Designing a minibinder for a GAF and ANTAR domain-containing protein

The target was a GAF and ANTAR domain-containing protein from Streptomyces cellulosae. Its site combined helical surfaces, bearing both nonpolar and charged side chains, with an arginine-rich strand and loop.

Target sequence: MPRFSAGYELAAALTAAAQQLHDTVTPHSTLHAAVRLAVDLVPGADHAGISVIERSHRRAVAWTDEVVRSAEAGHTGHTQAPYWEHLWTAPVVRLEDSEVDGGGAPLAELGLRSALSLRLRADRRRLTVLTAYSRKPRAFDESATRVGRLFTAHVSLALDSATVREQLTEAMRTRDLIGQATGILMERMDMDAAEAFDSLVKASQRENIKLRDLARRIVGTHNAS

Starting binder sequence: MSEEEKRKKKVEKSFRKDIKAFKKYLEMLKERAREAREDGDDELFPIALGEVPDGYGVVMDLLQLLKDAKKYLYDDVYKELKKDIKKLL

Folding the sequences together gives this model.
């Protein structure tokens, strides 16, 4: 069922959704916003979820409700390839009727009659997939697919941006920890900054532990004294 | 400003924002495909190809969305936006 009566309303809705995704800070918050917005934007969608698939294991990472978490939870020994395996080579896959189409029985048992699955990201061994679900069969036509593809492009971009920001923040925290540990060594061992840093690196290499973890230990031991 | 003029300006703004975002998205896809190709692993190319076809679908869908919105845009703006979207290919 079309949600928007004119193309300009859809354009405005996509722009607003993109802004909300852009305003999120972490990849987790981006994923959470994406599933809520998918139900609002994709015609026919009653529920939505995002899963990560590695090898044959599916892990739900965001969902609008428990029925989706149940539909996307874990792996169960499967003798038949799931419909979403096609997403390694195609950006969109539809399950038209869970009561008829092969592999659909678990969804039918949950009252989910059709699905539109869209690839957010694929690398060598991992798929990230957004799926909209409907309680009606054949709910996702070409128009819904168009909305889904445009929306997931925005989600994919926002998720990439949030991931880069999180990685940078973590790198900055690591630099701060190392600086603190260096300062502690300077004070306790009567070393200059270069000597203290070199000592940290050598200890990290000798003990085969990450420099951040060694720095965290030094800072933690100092603060407990 | 009339309601019609307000609507046309809102539609134009939305499309300009979407085009800007999709340009960034397509650049992201191209970078991922280039990285996969530089690895030289034939098994990587099918995955990278999946990301490249996503770009074509997005551009075609955006052109259709613009066509559906044509009556809500000034003619010169419509033509400019269409040209800008086609440049993404």
């Amino acid at each position: 069922m079309p949600r928007f009566s004119a193309g300009y309303e859809l354009a405005a809705a996509l722009t607003a959704a993109a802004q909300q995704l852009h305003d999120t800070v972490t990849p987790h918050s981006t994923l959470h916003a994406a599933v809520r917005l998918a139900v609002d934007l994709v015609p026919g969608a009653d529920h939505a979820g995002i899963s990560v698939i590695e090898r044959s294991h599916r892990r739900a990472v965001a969902w609008t409700d428990e029925v989706v978490r149940s539909a996307e939870a874990g792996h169960t020994g499967h003798t038949q390839a799931p419909y979403w395996e096609h997403l390694w080579t195609a950006p969109v896959v539809r399950l038209e009727d869970s009561e008829v189409d092969g592999g659909g029985a678990p969804l039918a048992e949950l009252g989910l009659r059709s699905a539109l699955s869209l690839r957010l990201r694929a690398d060598r061994r991992r798929l990230t997939v957004l799926t909209a679900y409907s309680r009606k069969p054949r709910a996702f036509d070409e128009s819904a697919t168009r909305v889904g593809r445009l929306f997931t492009a925005h989600v994919s971009l926002a998720l990439d941006s949030a991931t880069v920001r999180e990685q940078l923040t973590e790198a900055m925290r690591t630099r701060d920890l190392i600086g603190q540990a260096t300062g502690i060594l300077m004070e306790r061992m009567d070393m200059d900054a270069a000597e203290a840093f070199d000592s940290l690196v050598k200890a990290s290499q000798r003990e085969n532990i990450k420099l951040r973890d060694l720095a965290r230990r030094i800072v933690g031991t100092h603060n407990a004294s | 400003m009339s309601e019609e003029e307000k609507r046309k300006k809102k539609v134009e703004k939305s499309f300009r924002k979407d085009i800007k975002a999709f340009k960034k998205y397509l650049e992201m896809l191209k970078e991922r495909a280039r990285e996969a190709r530089e690895d030289g692993d034939d098994e990587l190319f099918p995955i990278a190809l999946g990301e490249v076809p996503d770009g074509y679908g997005v551009v075609m869908d955006l052109l259709q969305l613009l066509k559906d919105a044509k009556k809500y845009l000034y003619d010169d703006v419509y033509k400019e936006l269409k040209k800008d979207i086609k440049k993404l290919l």

The 89-residue binder faced this site mainly through its first two helices. All structures and binding effects described here, however plausible, were computed rather than measured. Each variant was compared with the parent sequence, meaning the best design up to that point.

1. L65F, in the binder's second helix, raised predicted affinity. Leucine had touched target G7, L10 and A11; phenylalanine gave up G7 but also reached L14 and L150. The larger ring probably filled the nonpolar space between target helices more fully. The replacement was kept.

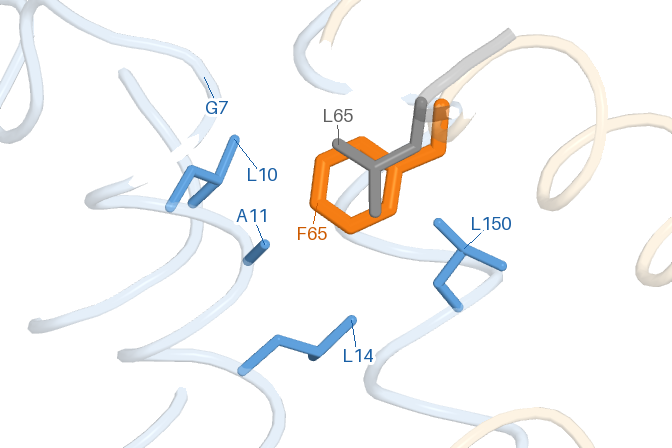
L65F beside target G7, L10, A11, L14 and L150, with the old side chain gray, the new one orange and target residues blue. Dashes in these pictures mark polar contacts in a single prediction; some don't hold up in repeat predictions, and the text doesn't count them.

2. A69L, one turn further along, made binding more likely, by the model. In the parent sequence alanine had no consistent target contact, whereas leucine rested against target G7 and Y8. A longer side chain seemed to span the gap better, and L69 was carried forward.

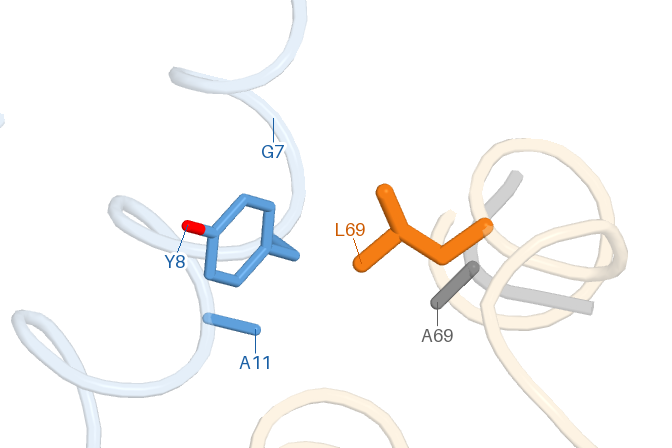
A69L with target G7, Y8 and A11.

3. With K10Q and S14R together in the first helix, predicted affinity fell sharply. Position 10 traded contact with target A12 for a hydrogen bond to Y8. Position 14 still touched target T15 but lost its backbone hydrogen bond, and binder K17 and D18 also lost their links to T15. Disruption there may explain the fall, though neither replacement could be blamed alone. Both were discarded.

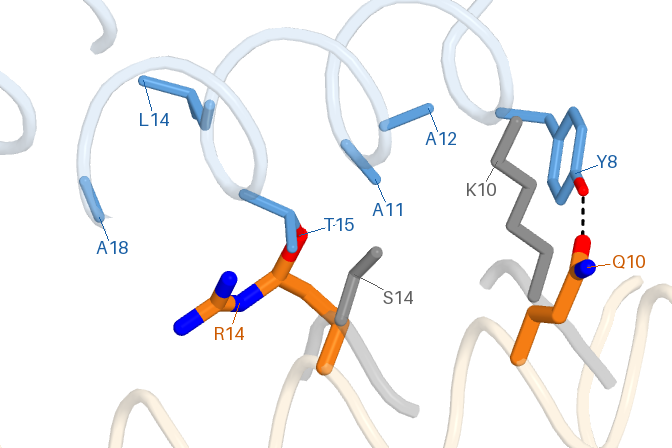
K10Q and S14R near target Y8, A11, A12 and T15.

4. L62V, in the second helix, left the binder far less likely to bind, by the model. Leucine had leaned on target L150, which the shorter valine scarcely reached, and binder R7 and L69 lost interactions with target Y8. The position appeared to need leucine's nonpolar reach, and L62 stayed.

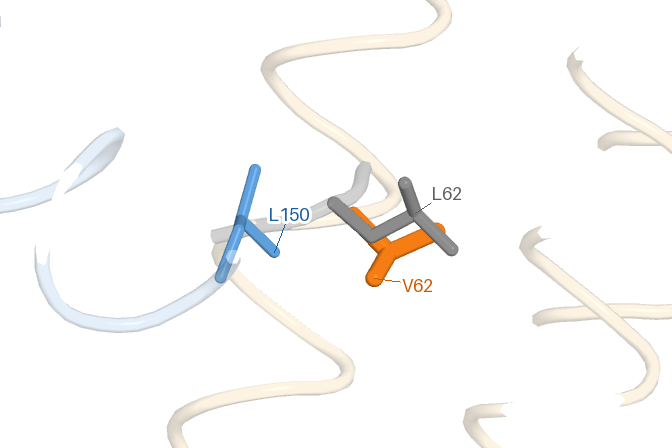
L62V opposite target L150.

5. Predicted affinity rose with the first-helix pair D18M and F22Y. Aspartate had hydrogen-bonded to target T15 and H154; methionine instead lay against L14. Tyrosine preserved phenylalanine's contacts with target L150, A153 and H154, while adding hydrogen bonds to H154 and the L150 backbone. Either the nonpolar packing or the new hydroxyl could have helped, as their effects were not separated. Both entered the parent sequence.

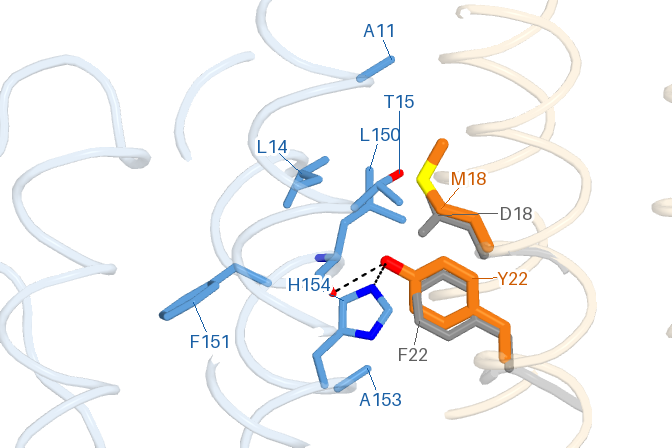
D18M and F22Y among target L14, T15, L150, A153 and H154.

6. G57Q, in the second helix, left predicted affinity about the same. Glycine had only grazed target R149, and glutamine made fuller contact, while binder Q64 lost touch with target R146. The added contact brought no evident net benefit, so glycine remained.

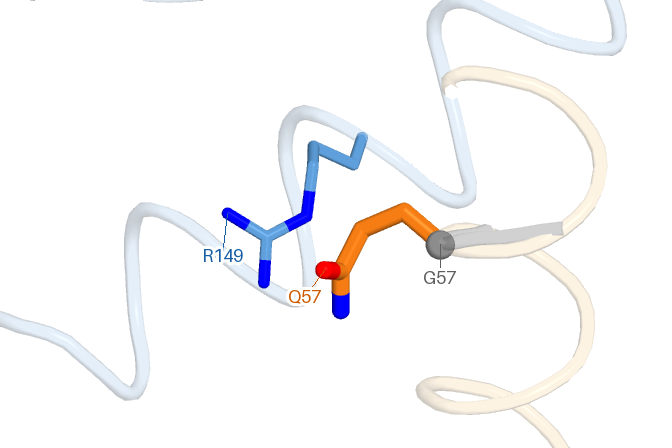
G57Q next to target R149.

7. The G57N variant was about as likely to bind as the parent sequence, by the model. Where glycine had brushed target R149, asparagine found no stable partner, and it was not adopted. Together with the glutamine result, this suggested that position 57 contributed little.

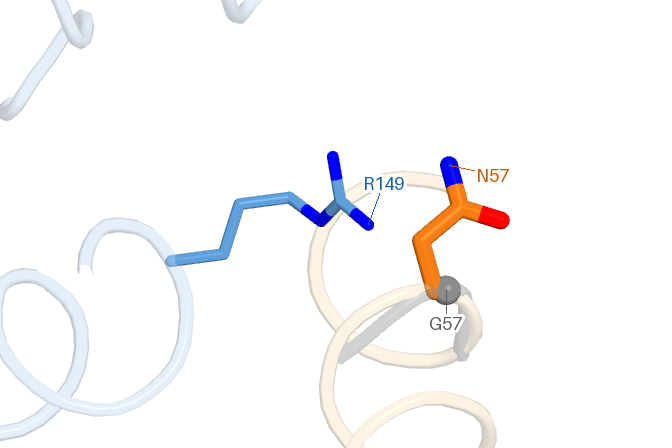
G57N next to target R149.

8. A21K, in the first helix, made little difference to predicted affinity. Alanine had been at the limit of contact with target H154 and L157, and lysine settled against H154. That extra reach apparently added little, and the parent sequence stood.

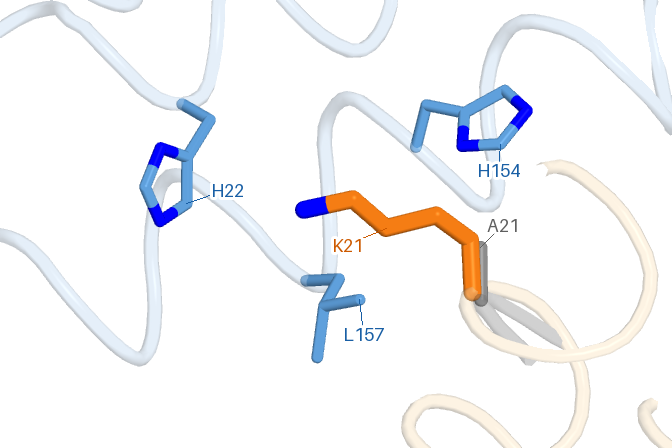
A21K with target H22, H154 and L157.

9. Y25M, also in the first helix, caused a large fall in predicted affinity. Tyrosine had covered target A153 and S156, but methionine held only A153. Binder R32 also lost its bonds to target A122 and D123. The flexible, nonpolar side chain may have surrendered the ring's packing without supplying anything in return. Tyrosine was retained.

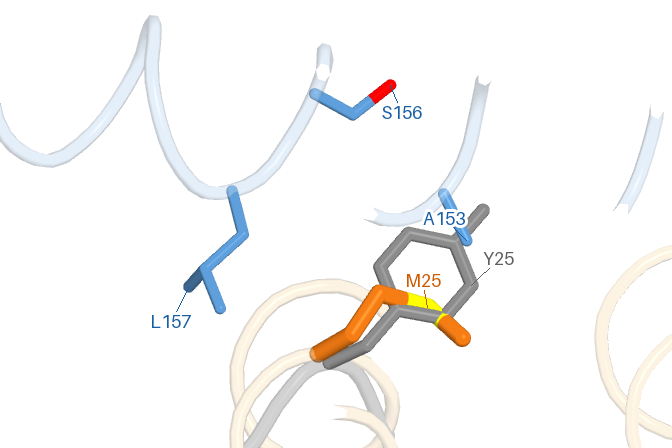
Y25M facing target A153, S156 and L157.

10. By the model, D61S in the second helix made binding much less likely. Aspartate had sat against target R146, R149 and L150, forming a salt bridge with R149. The variant could not be placed reliably on the target, so its contacts were unknown, but losing a negative charge beside these arginines was a plausible cause. It was dropped.

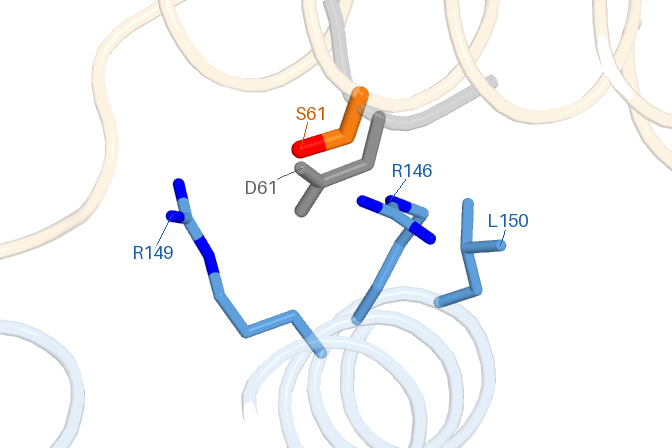
D61S laid onto the parent's pose, with target R146, R149 and L150.

11. Predicted affinity held roughly steady with Y25R. In place of tyrosine's packing against target A153 and S156, arginine formed a salt bridge with D160 and a hydrogen bond to the L120 backbone. These polar bonds may have offered the compensation that methionine could not. The parent sequence kept Y25.

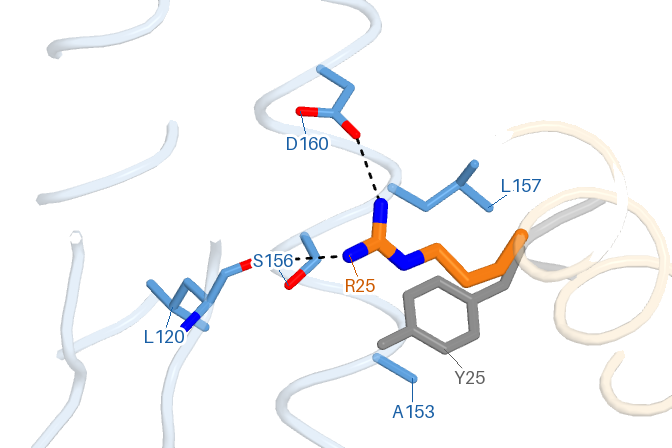
Y25R among target L120, A153, S156 and D160.

12. L62N lowered predicted affinity steeply. Leucine had contacted target L150, while the variant yielded no dependable bound arrangement and was set aside. Polar asparagine, like short valine, was probably a poor partner for that hydrophobic side chain.

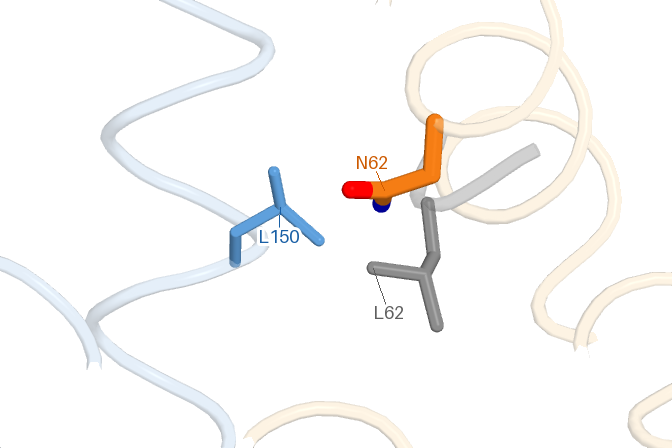
L62N superimposed on the parent's pose beside target L150.

13. Q64L, in the second helix, left the modelled likelihood of binding essentially unchanged. Glutamine and leucine both lay against target R146, suggesting that the amide was dispensable. The replacement was not carried forward.

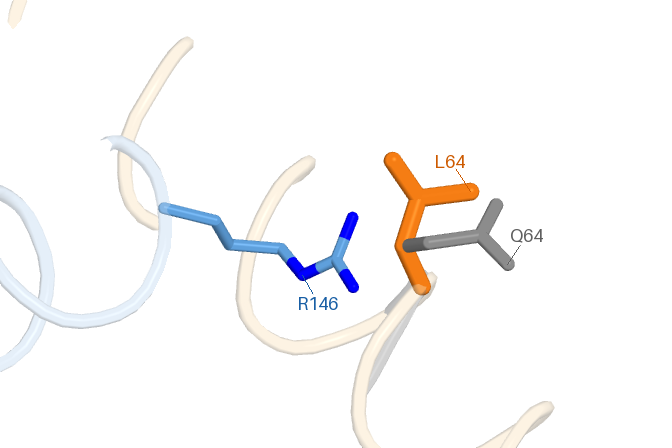
Q64L alongside target R146.

14. After L69H, predicted affinity stayed about level. Leucine's contacts with target G7 and Y8 gave way to a hydrogen bond to the G7 backbone and contact with A11. The position seemed to accept different chemistries with more reach than alanine. Leucine remained in place.

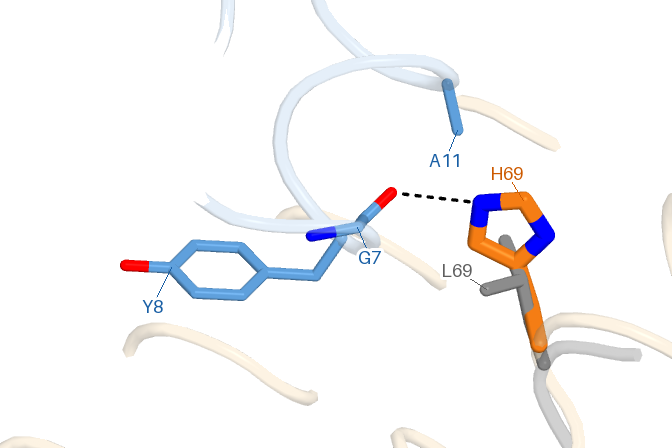
L69H near target G7, Y8 and A11.

15. Combining Y22R in the first helix with L44I in the second made the binder far less likely to bind, by the model. Tyrosine had been closely engaged with target L150, A153 and H154, whereas L44 only skimmed target D123 and R124. No trustworthy complex emerged for the variant. Loss of the ring was the likelier cause, but the pairing left that unproven, and neither replacement was kept.

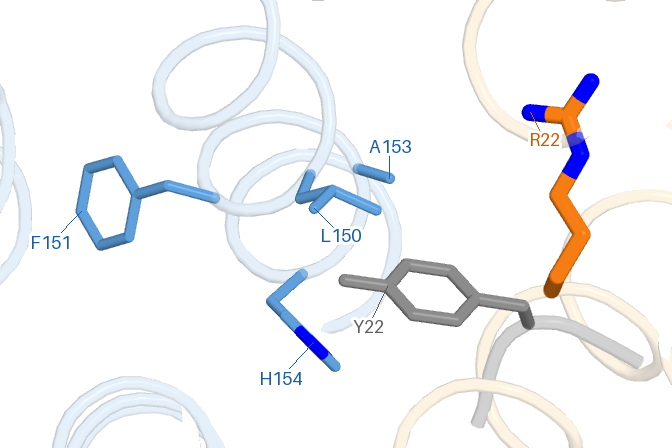
Y22R overlaid on the parent's pose, with target L150, F151, A153 and H154.

16. R32K, in the first helix, reduced predicted affinity. Despite lying close to the like-charged target R121, arginine had formed a salt bridge with D123 and a hydrogen bond to the A122 backbone. Lysine paired with target D160 instead, and binder E51 lost its salt bridge to target R119. Arginine's branched, hydrogen-bonding tip appeared to matter beyond its charge, and R32 stayed.

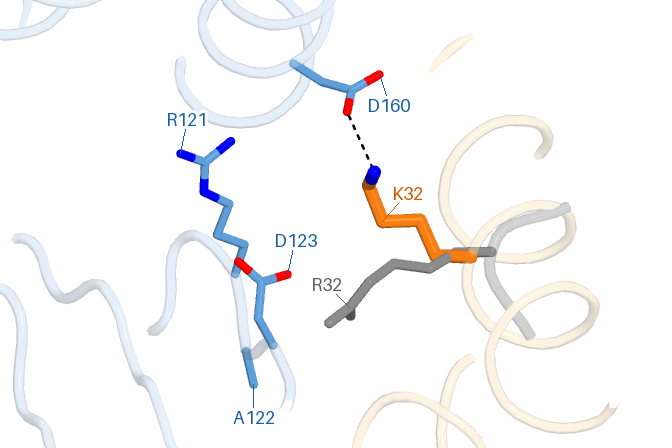
R32K with target R121, A122, D123 and D160.

The best design was variant 5, carrying D18M, F22Y, L65F and A69L. By the model, it was far more likely to bind than the starting design, and its interface was predicted with confidence.

Final binder sequence: MSEEEKRKKKVEKSFRKMIKAYKKYLEMLKERAREAREDGDDELFPIALGEVPDGYGVVMDLLQFLKDLKKYLYDDVYKELKKDIKKLL

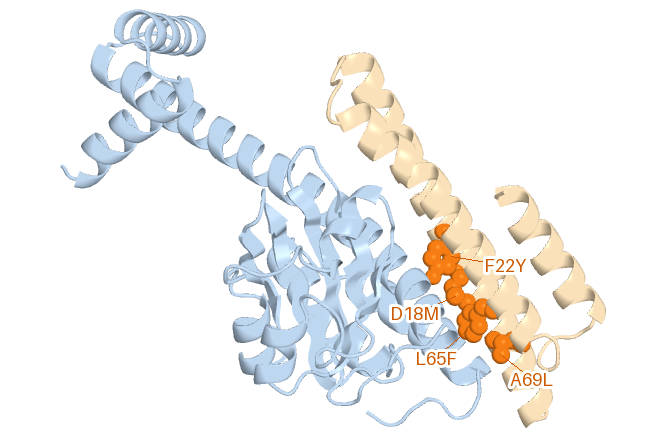
The final complex, with the target pale blue, the binder pale orange and side chains that differ from the start as orange spheres.

Against this target, the predictions favored a well-filled nonpolar center: phenylalanine at binder position 65 among target L10, A11, L14 and L150, leucine at 62 against target L150, and leucine or histidine at 69 near target G7. Methionine at 18 and tyrosine at 22 were favored as a pair, meeting target L14 and the surface around H154.

Around that center, they favored aspartate at binder position 61 for target R149, arginine at 32 for target A122 and D123, and either tyrosine or arginine at 25. Binder D41, E43, E51 and D54 formed modelled salt bridges with target arginines, although these positions were never varied. Positions 21, 57 and 64 tolerated the replacements tried without benefit. The predictions argued against a shorter or polar side chain at 62, serine at 61, methionine at 25, lysine at 32, and the combinations K10Q with S14R and Y22R with L44I.